The starting design was a nanobody (VHH) modelled against reactive intermediate/imine deaminase, where it sat on a site made almost entirely of loops. All structures and binding effects described here were computed rather than measured, and they may be mistaken.

Target sequence: MQTAIFSSDAPQPIGPYSPAISFGNLVFISGQGPVDPATQTLVGGDFTVQVRQVFTNLDTLLKASGCSRSQVLKVSVFLQNLDDFQIMNAVYTDYFQGCTYPARTTIQAARLPLDILVEIDMIAYRE

Starting nanobody: QWQLVESGGGLVQAGGSLRLSCTASGFTLSLYYMAWYRQTAGNEREWVAFIDPGGSASYAKSVKGRFTISRDNAKNTVYLQMNSLKPEDTAVYYCATLEAVSPYLRIRHWGQGTPVTVSS

Residues are numbered sequentially along each chain, without an antibody numbering scheme.

Much of the interface came from the binder's CDR3 loop. Its Y104 lay among target residues G33, V35, L42, P113, L114 and I116, with hydrogen bonds to the G33 backbone and to E119 on a target strand. Binder L105 rested against target I14, as did Y33 from CDR1 and F50 from CDR2, while binder S102 hydrogen-bonded to the I14 backbone. The binder's E99, V101 and R106 gathered around target L114, its P103 met target Y17, and its I107 met target T41. The framework also took part, with Y37 and W47 against the target loop carrying T39 and Q40.

## Step 1: L105Q

Replacing binder L105 with glutamine had a negative predicted effect relative to the starting design. The leucine had touched target I14 and shared a backbone hydrogen bond with target L42. The variant could not be placed reliably, so its contacts are unknown, but a polar amide is plausibly a poor partner for the hydrocarbon side chain of I14.

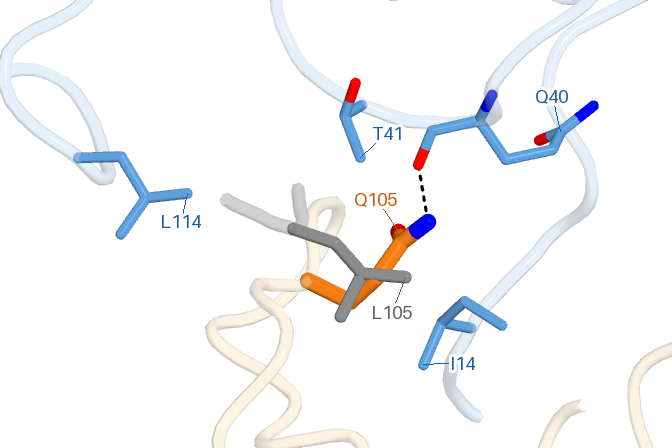
Binder L105Q, with the old side chain in gray, the new one in orange, and target I14, Q40, T41 and L114 in blue. Dashes in these pictures mark polar contacts in a single prediction; only those that persist from model to model count as bonds in the text.

## Step 2: Y104F

The predicted effect of Y104F in the binder was negative. Phenylalanine keeps the aromatic ring but lacks the hydroxyl through which tyrosine had bonded to target E119 and the G33 backbone. No dependable binding arrangement emerged, which suggests that the ring alone was not enough for this site.

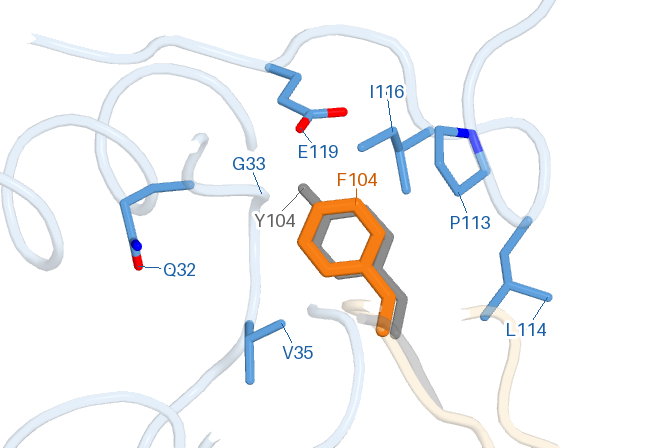
Binder Y104F among target G33, V35, P113, L114, I116 and E119.

## Step 3: L105E

Glutamate at binder position 105 gave a negative predicted effect. The model settled on no trustworthy complex. Where leucine had covered target I14, glutamate would offer a charge that is costly to remove from water, with nothing on an isoleucine side chain to compensate for it.

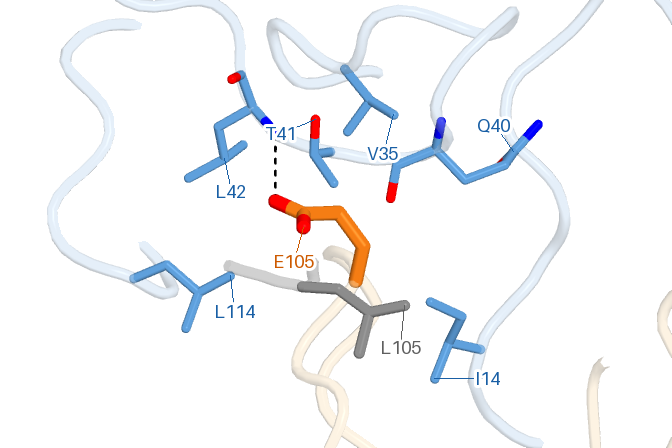
Binder L105E with target I14, V35, Q40, T41, L42 and L114.

## Step 4: L105W

For the binder substitution L105W, the prediction was negative. Tryptophan is largely hydrophobic, yet the nanobody's placement became uncertain. Its broad, rigid rings may not have fitted where leucine met target I14, implying that shape mattered as well as nonpolar character.

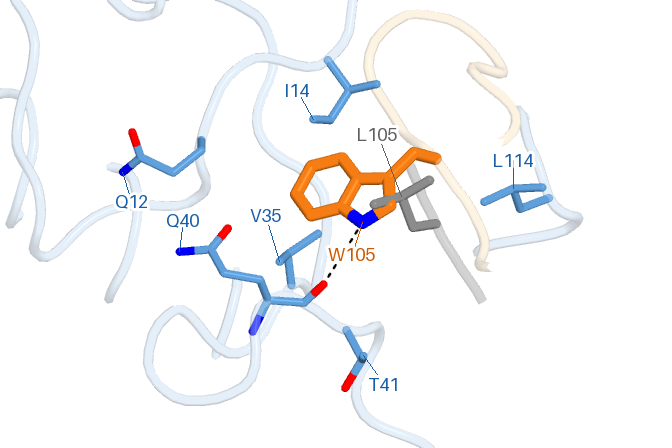
Binder L105W with target Q12, I14, V35, Q40, T41 and L114.

## Step 5: Y104T

Changing binder Y104 to threonine was negative in its predicted effect, and left no reliable complex to inspect. Threonine has a hydroxyl but holds it close to the backbone. It probably could neither reach target E119 nor fill the space the ring had occupied among target V35, L42 and I116.

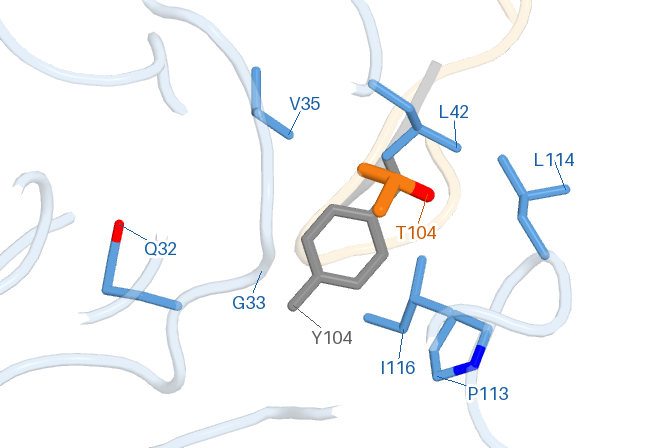
Binder Y104T near target G33, V35, L42, P113, L114 and I116.

## Step 6: Y104I

Isoleucine at binder position 104 also had a negative predicted effect, so the starting design remained the current lead. Again the binding geometry was unresolved. Isoleucine is chemically compatible with the nonpolar residues that had surrounded the tyrosine, but it supplies neither a flat ring nor side-chain hydrogen bonds, and either lack could have mattered.

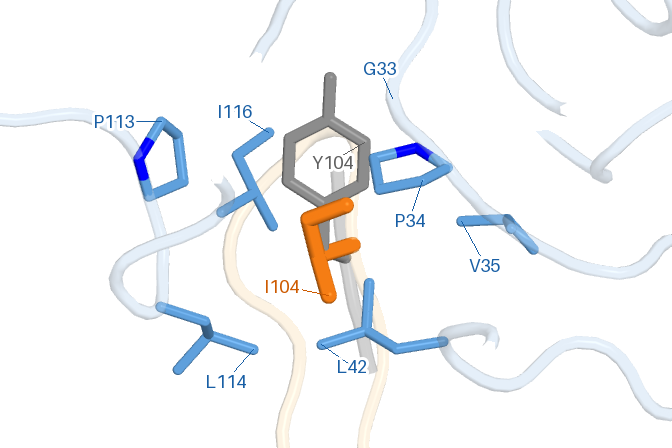
Binder Y104I near target G33, P34, V35, L42, P113, L114 and I116.

## Step 7: L29F

L29F, in the binder's CDR1, had a positive predicted effect, and this variant became the current lead. Neither leucine nor phenylalanine made a lasting contact with the target, so contacts at this position do not explain the gain. This part of CDR1 often tucks into the nanobody's own fold, and a larger aromatic residue may have supported the loop better.

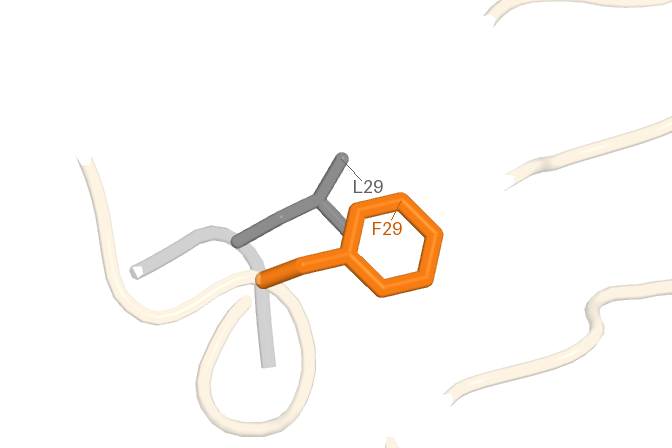
Binder L29F, with no target residue close enough to be drawn.

## Step 8: R106L

The predicted effect of binder R106L was about neutral, and the current lead kept its arginine. In that lead, R106 leaned against target L114, without the hydrogen bond it had made to the L114 backbone in the starting design. Leucine preserved the contact. The nonpolar stretch of arginine may therefore have been doing the work, with little need for its charge.

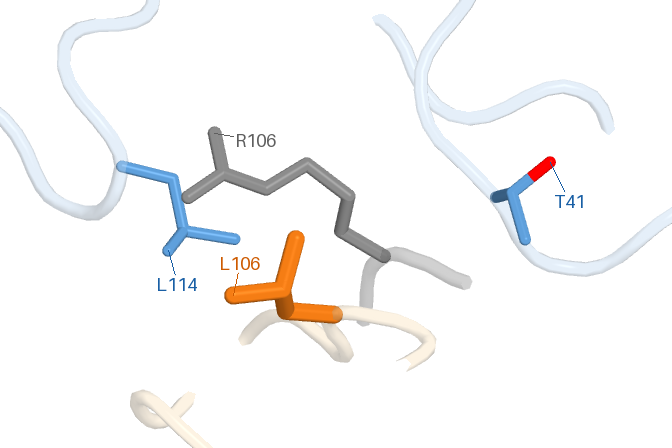
Binder R106L beside target T41 and L114.

## Step 9: R108V

Swapping binder R108 for valine was positive in the prediction, and the substitution joined L29F in the current lead. This CDR3 position had no persistent target contact before or after, leaving the cause open. A compact, beta-branched residue might have steadied the base of the loop, or removing a charge might have helped indirectly.

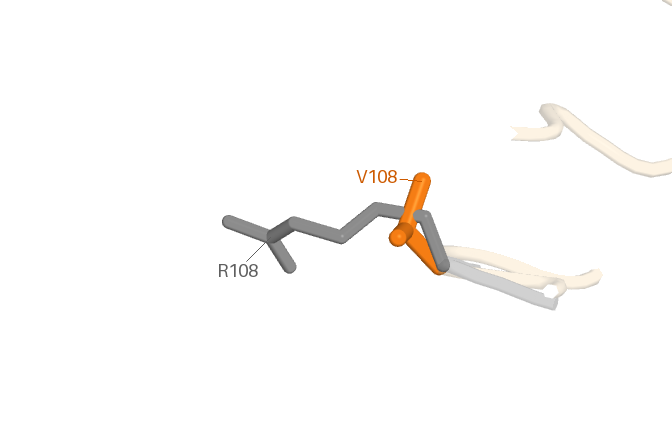
Binder R108V, with no target residue near enough to appear.

## Step 10: V101T

Binder V101T carried a negative predicted effect. Valine had touched target P113 and L114, whereas threonine reached only L114, and binder R106 also lost its contact with L114. The two side chains are nearly the same shape, with a hydroxyl in place of a methyl, so added polarity against a nonpolar patch is the likely cost.

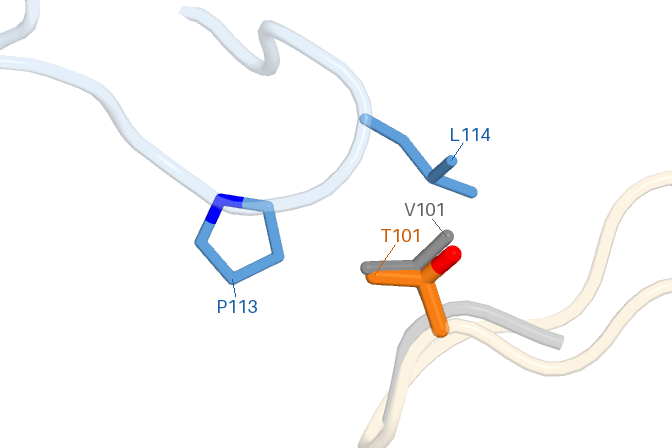
Binder V101T beside target P113 and L114.

## Step 11: Y104S

With serine in place of binder Y104, the predicted effect was negative. Serine still touched target L42, P113 and L114 and found a hydrogen bond to the P113 backbone. However, it gave up target V35 and I116 and the bonds to G33 and E119.

The changes spread further. Binder S102 lost its hydrogen bond to the target I14 backbone and rested against that residue instead, while binder Y33 gained such a bond and binder E99 met target L114. Binder P103 left target Y17, and the backbone bond between binder W47 and target A38 disappeared. The new contacts apparently could not make up for the missing tyrosine.

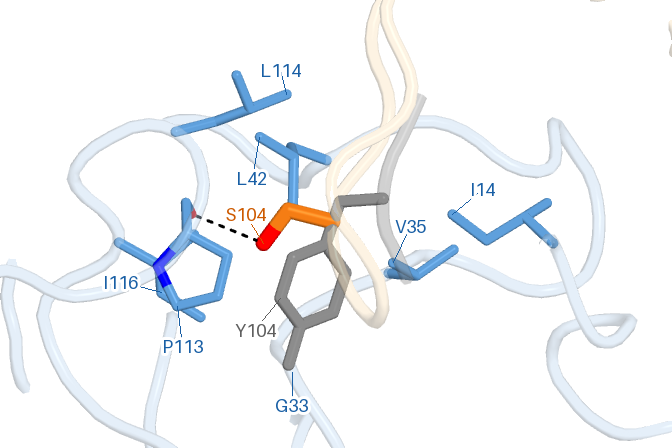
Binder Y104S with target I14, G33, V35, L42, P113, L114 and I116.

## Step 12: S102G

A positive predicted effect followed from binder S102G, which was carried forward in the current lead alongside L29F and R108V. Serine had hydrogen-bonded to the target I14 backbone, while glycine only grazed target I14 and P113. Binder V101 also lost contact with P113, and binder Y104 with target L114.

These losses do not account for the improvement. Glycine can adopt backbone angles that other residues resist, so one possibility is that it eased strain in the CDR3 turn.

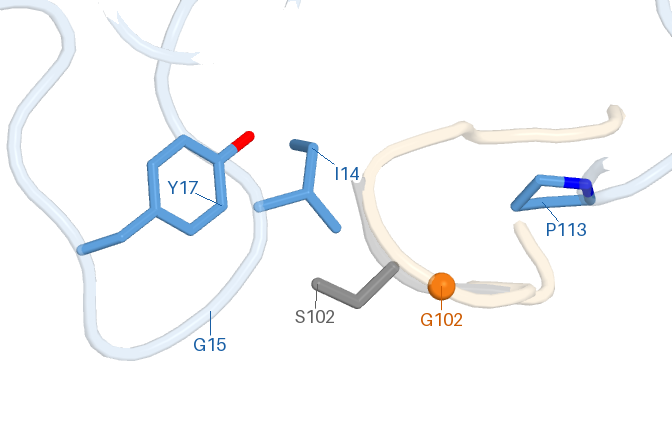
Binder S102G with target I14, G15, Y17 and P113.

## Step 13: F50Y

The prediction for F50Y, in the binder's CDR2, was strongly negative. In the current lead, phenylalanine lay against target Q12, I14 and Q40, and tyrosine kept only I14 and Q40. Binder S58 lost Q12 too, and the salt bridge from binder K61 to target D9 broke, although binder V101 regained target P113. The added hydroxyl may have found too little room, displacing this side of the interface.

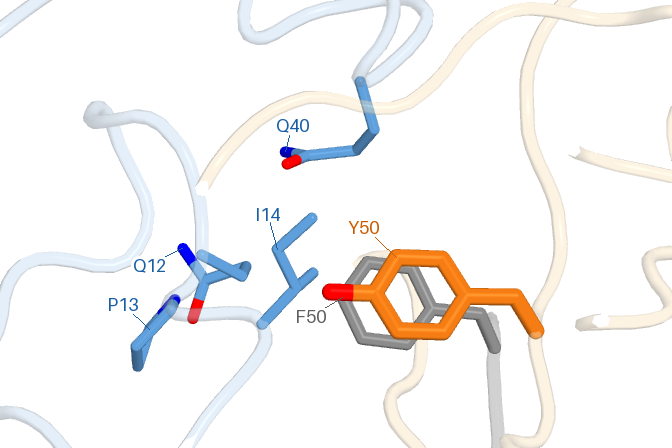
Binder F50Y beside target Q12, P13, I14 and Q40.

## Step 14: L105N

Asparagine at binder position 105 had a large negative predicted effect. Like leucine it touched target I14, and it added a hydrogen bond to the target Q40 backbone. Further bonds formed from binder Y33 to the target G15 backbone and from the binder P103 backbone to target Y17, while binder Y104 lost target L42. Interface hydrogen bonds replace bonds to water, so their net benefit can be small, and here they probably did not repay the loss of leucine's nonpolar surface.

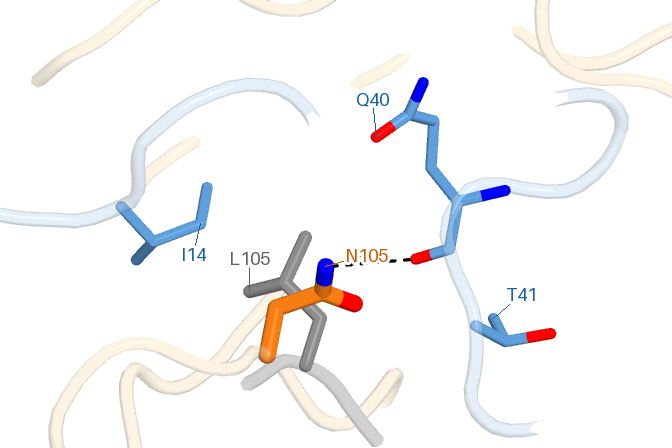
Binder L105N beside target I14, Q40 and T41.

## Step 15: V101S

The effect predicted for binder V101S was negative. Serine remained against target L114, as valine had been, so the contact pattern alone offers no explanation. Taken with the threonine result, it suggests that L114 was better matched by a nonpolar neighbor than by one bearing a hydroxyl.

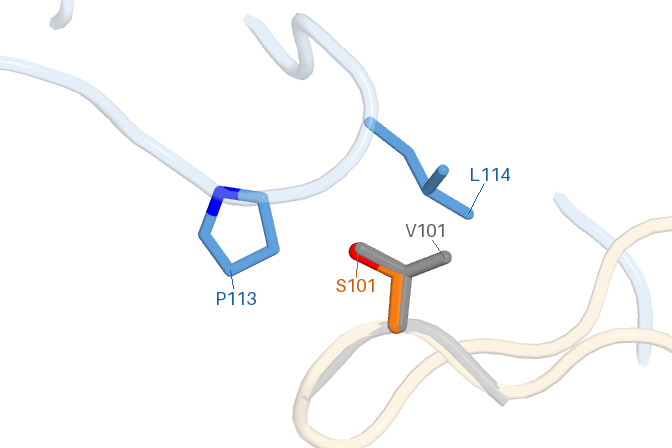
Binder V101S near target P113 and L114.

## Step 16: F50S

Shrinking binder F50 to serine produced a strongly negative predicted effect. The ring had spanned target Q12, I14 and Q40, but serine kept no consistent hold on the target and presumably left a gap. Since tyrosine also fared badly, the position seemed to need bulk without a polar tip.

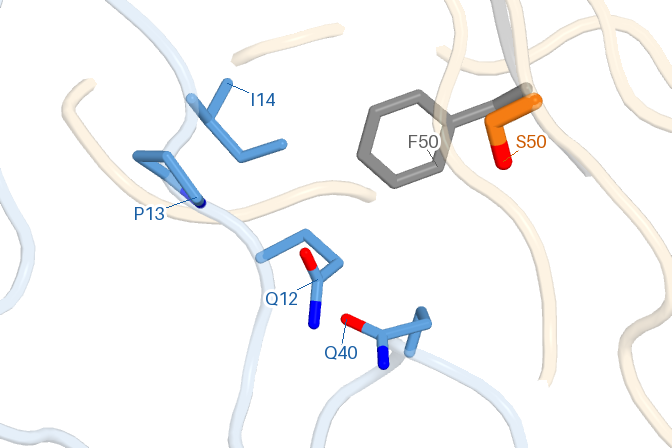
Binder F50S near target Q12, P13, I14 and Q40.

## Step 17: L105Y

Binder L105Y was sharply negative in the prediction. Leucine had sat against target I14, and with tyrosine the nanobody could not be positioned with any certainty. As with tryptophan, a large aromatic side chain may have been too much for the available space.

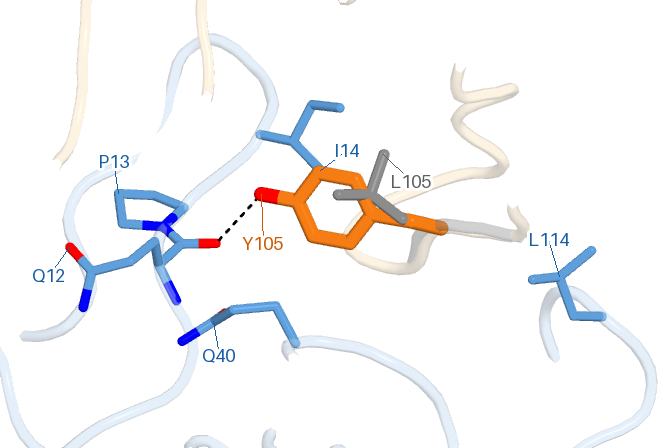
Binder L105Y with target Q12, P13, I14, Q40 and L114.

## Step 18: L105Q

Made this time on the current lead, binder L105Q had a large negative predicted effect. Unlike in step 1, there was a complex to examine. Glutamine kept leucine's contact with target I14 and bonded to the target Q40 backbone. Binder Y33 and P103 gained the same bonds to target G15 and Y17 seen with asparagine. Both amides thus added hydrogen bonds and fared far worse, supporting the inference that a well-fitted nonpolar side chain mattered more here.

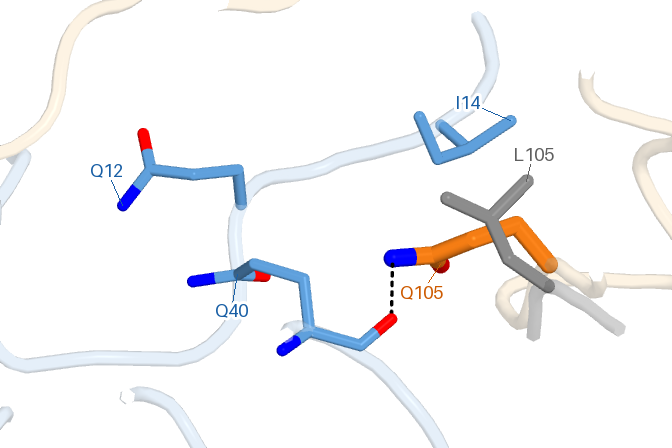
Binder L105Q beside target Q12, I14 and Q40.

## The resulting design

The best design overall was L29F/S102G/R108V. Its predicted binding was far better than that of the starting design, and its interface was modelled with confidence.

Final nanobody: QWQLVESGGGLVQAGGSLRLSCTASGFTFSLYYMAWYRQTAGNEREWVAFIDPGGSASYAKSVKGRFTISRDNAKNTVYLQMNSLKPEDTAVYYCATLEAVGPYLRIVHWGQGTPVTVSS

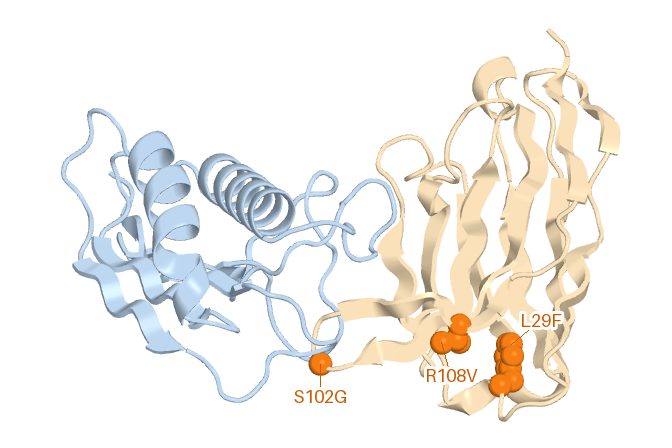
The whole final complex, with the target in pale blue, the binder in pale orange, and the side chains that differ from the start (L29F/S102G/R108V) as orange spheres.

## What this target wants from a binder

The predictions favor tyrosine at binder position 104, with its ring among target V35, L42, P113 and I116 and its hydroxyl available to E119 and the G33 backbone. Phenylalanine, isoleucine, threonine and serine all fell short. Around target I14, they favor nonpolar side chains of fitting size: leucine at binder 105 and phenylalanine at binder 50. They disfavor amides, a negative charge or large aromatics at 105, and either tyrosine or serine at 50.

Against target L114, valine at binder 101 is preferred to small polar residues, while binder 106 accepts arginine or leucine. Binder Y33, Y37, W47, S58, K61, P103 and I107 complete the modelled interface, though none was varied. Finally, the predictions favor F29, G102 and V108 in the binder, which make little or no target contact and may help by shaping its loops. They argue against trading a well-fitted nonpolar contact for extra hydrogen bonds.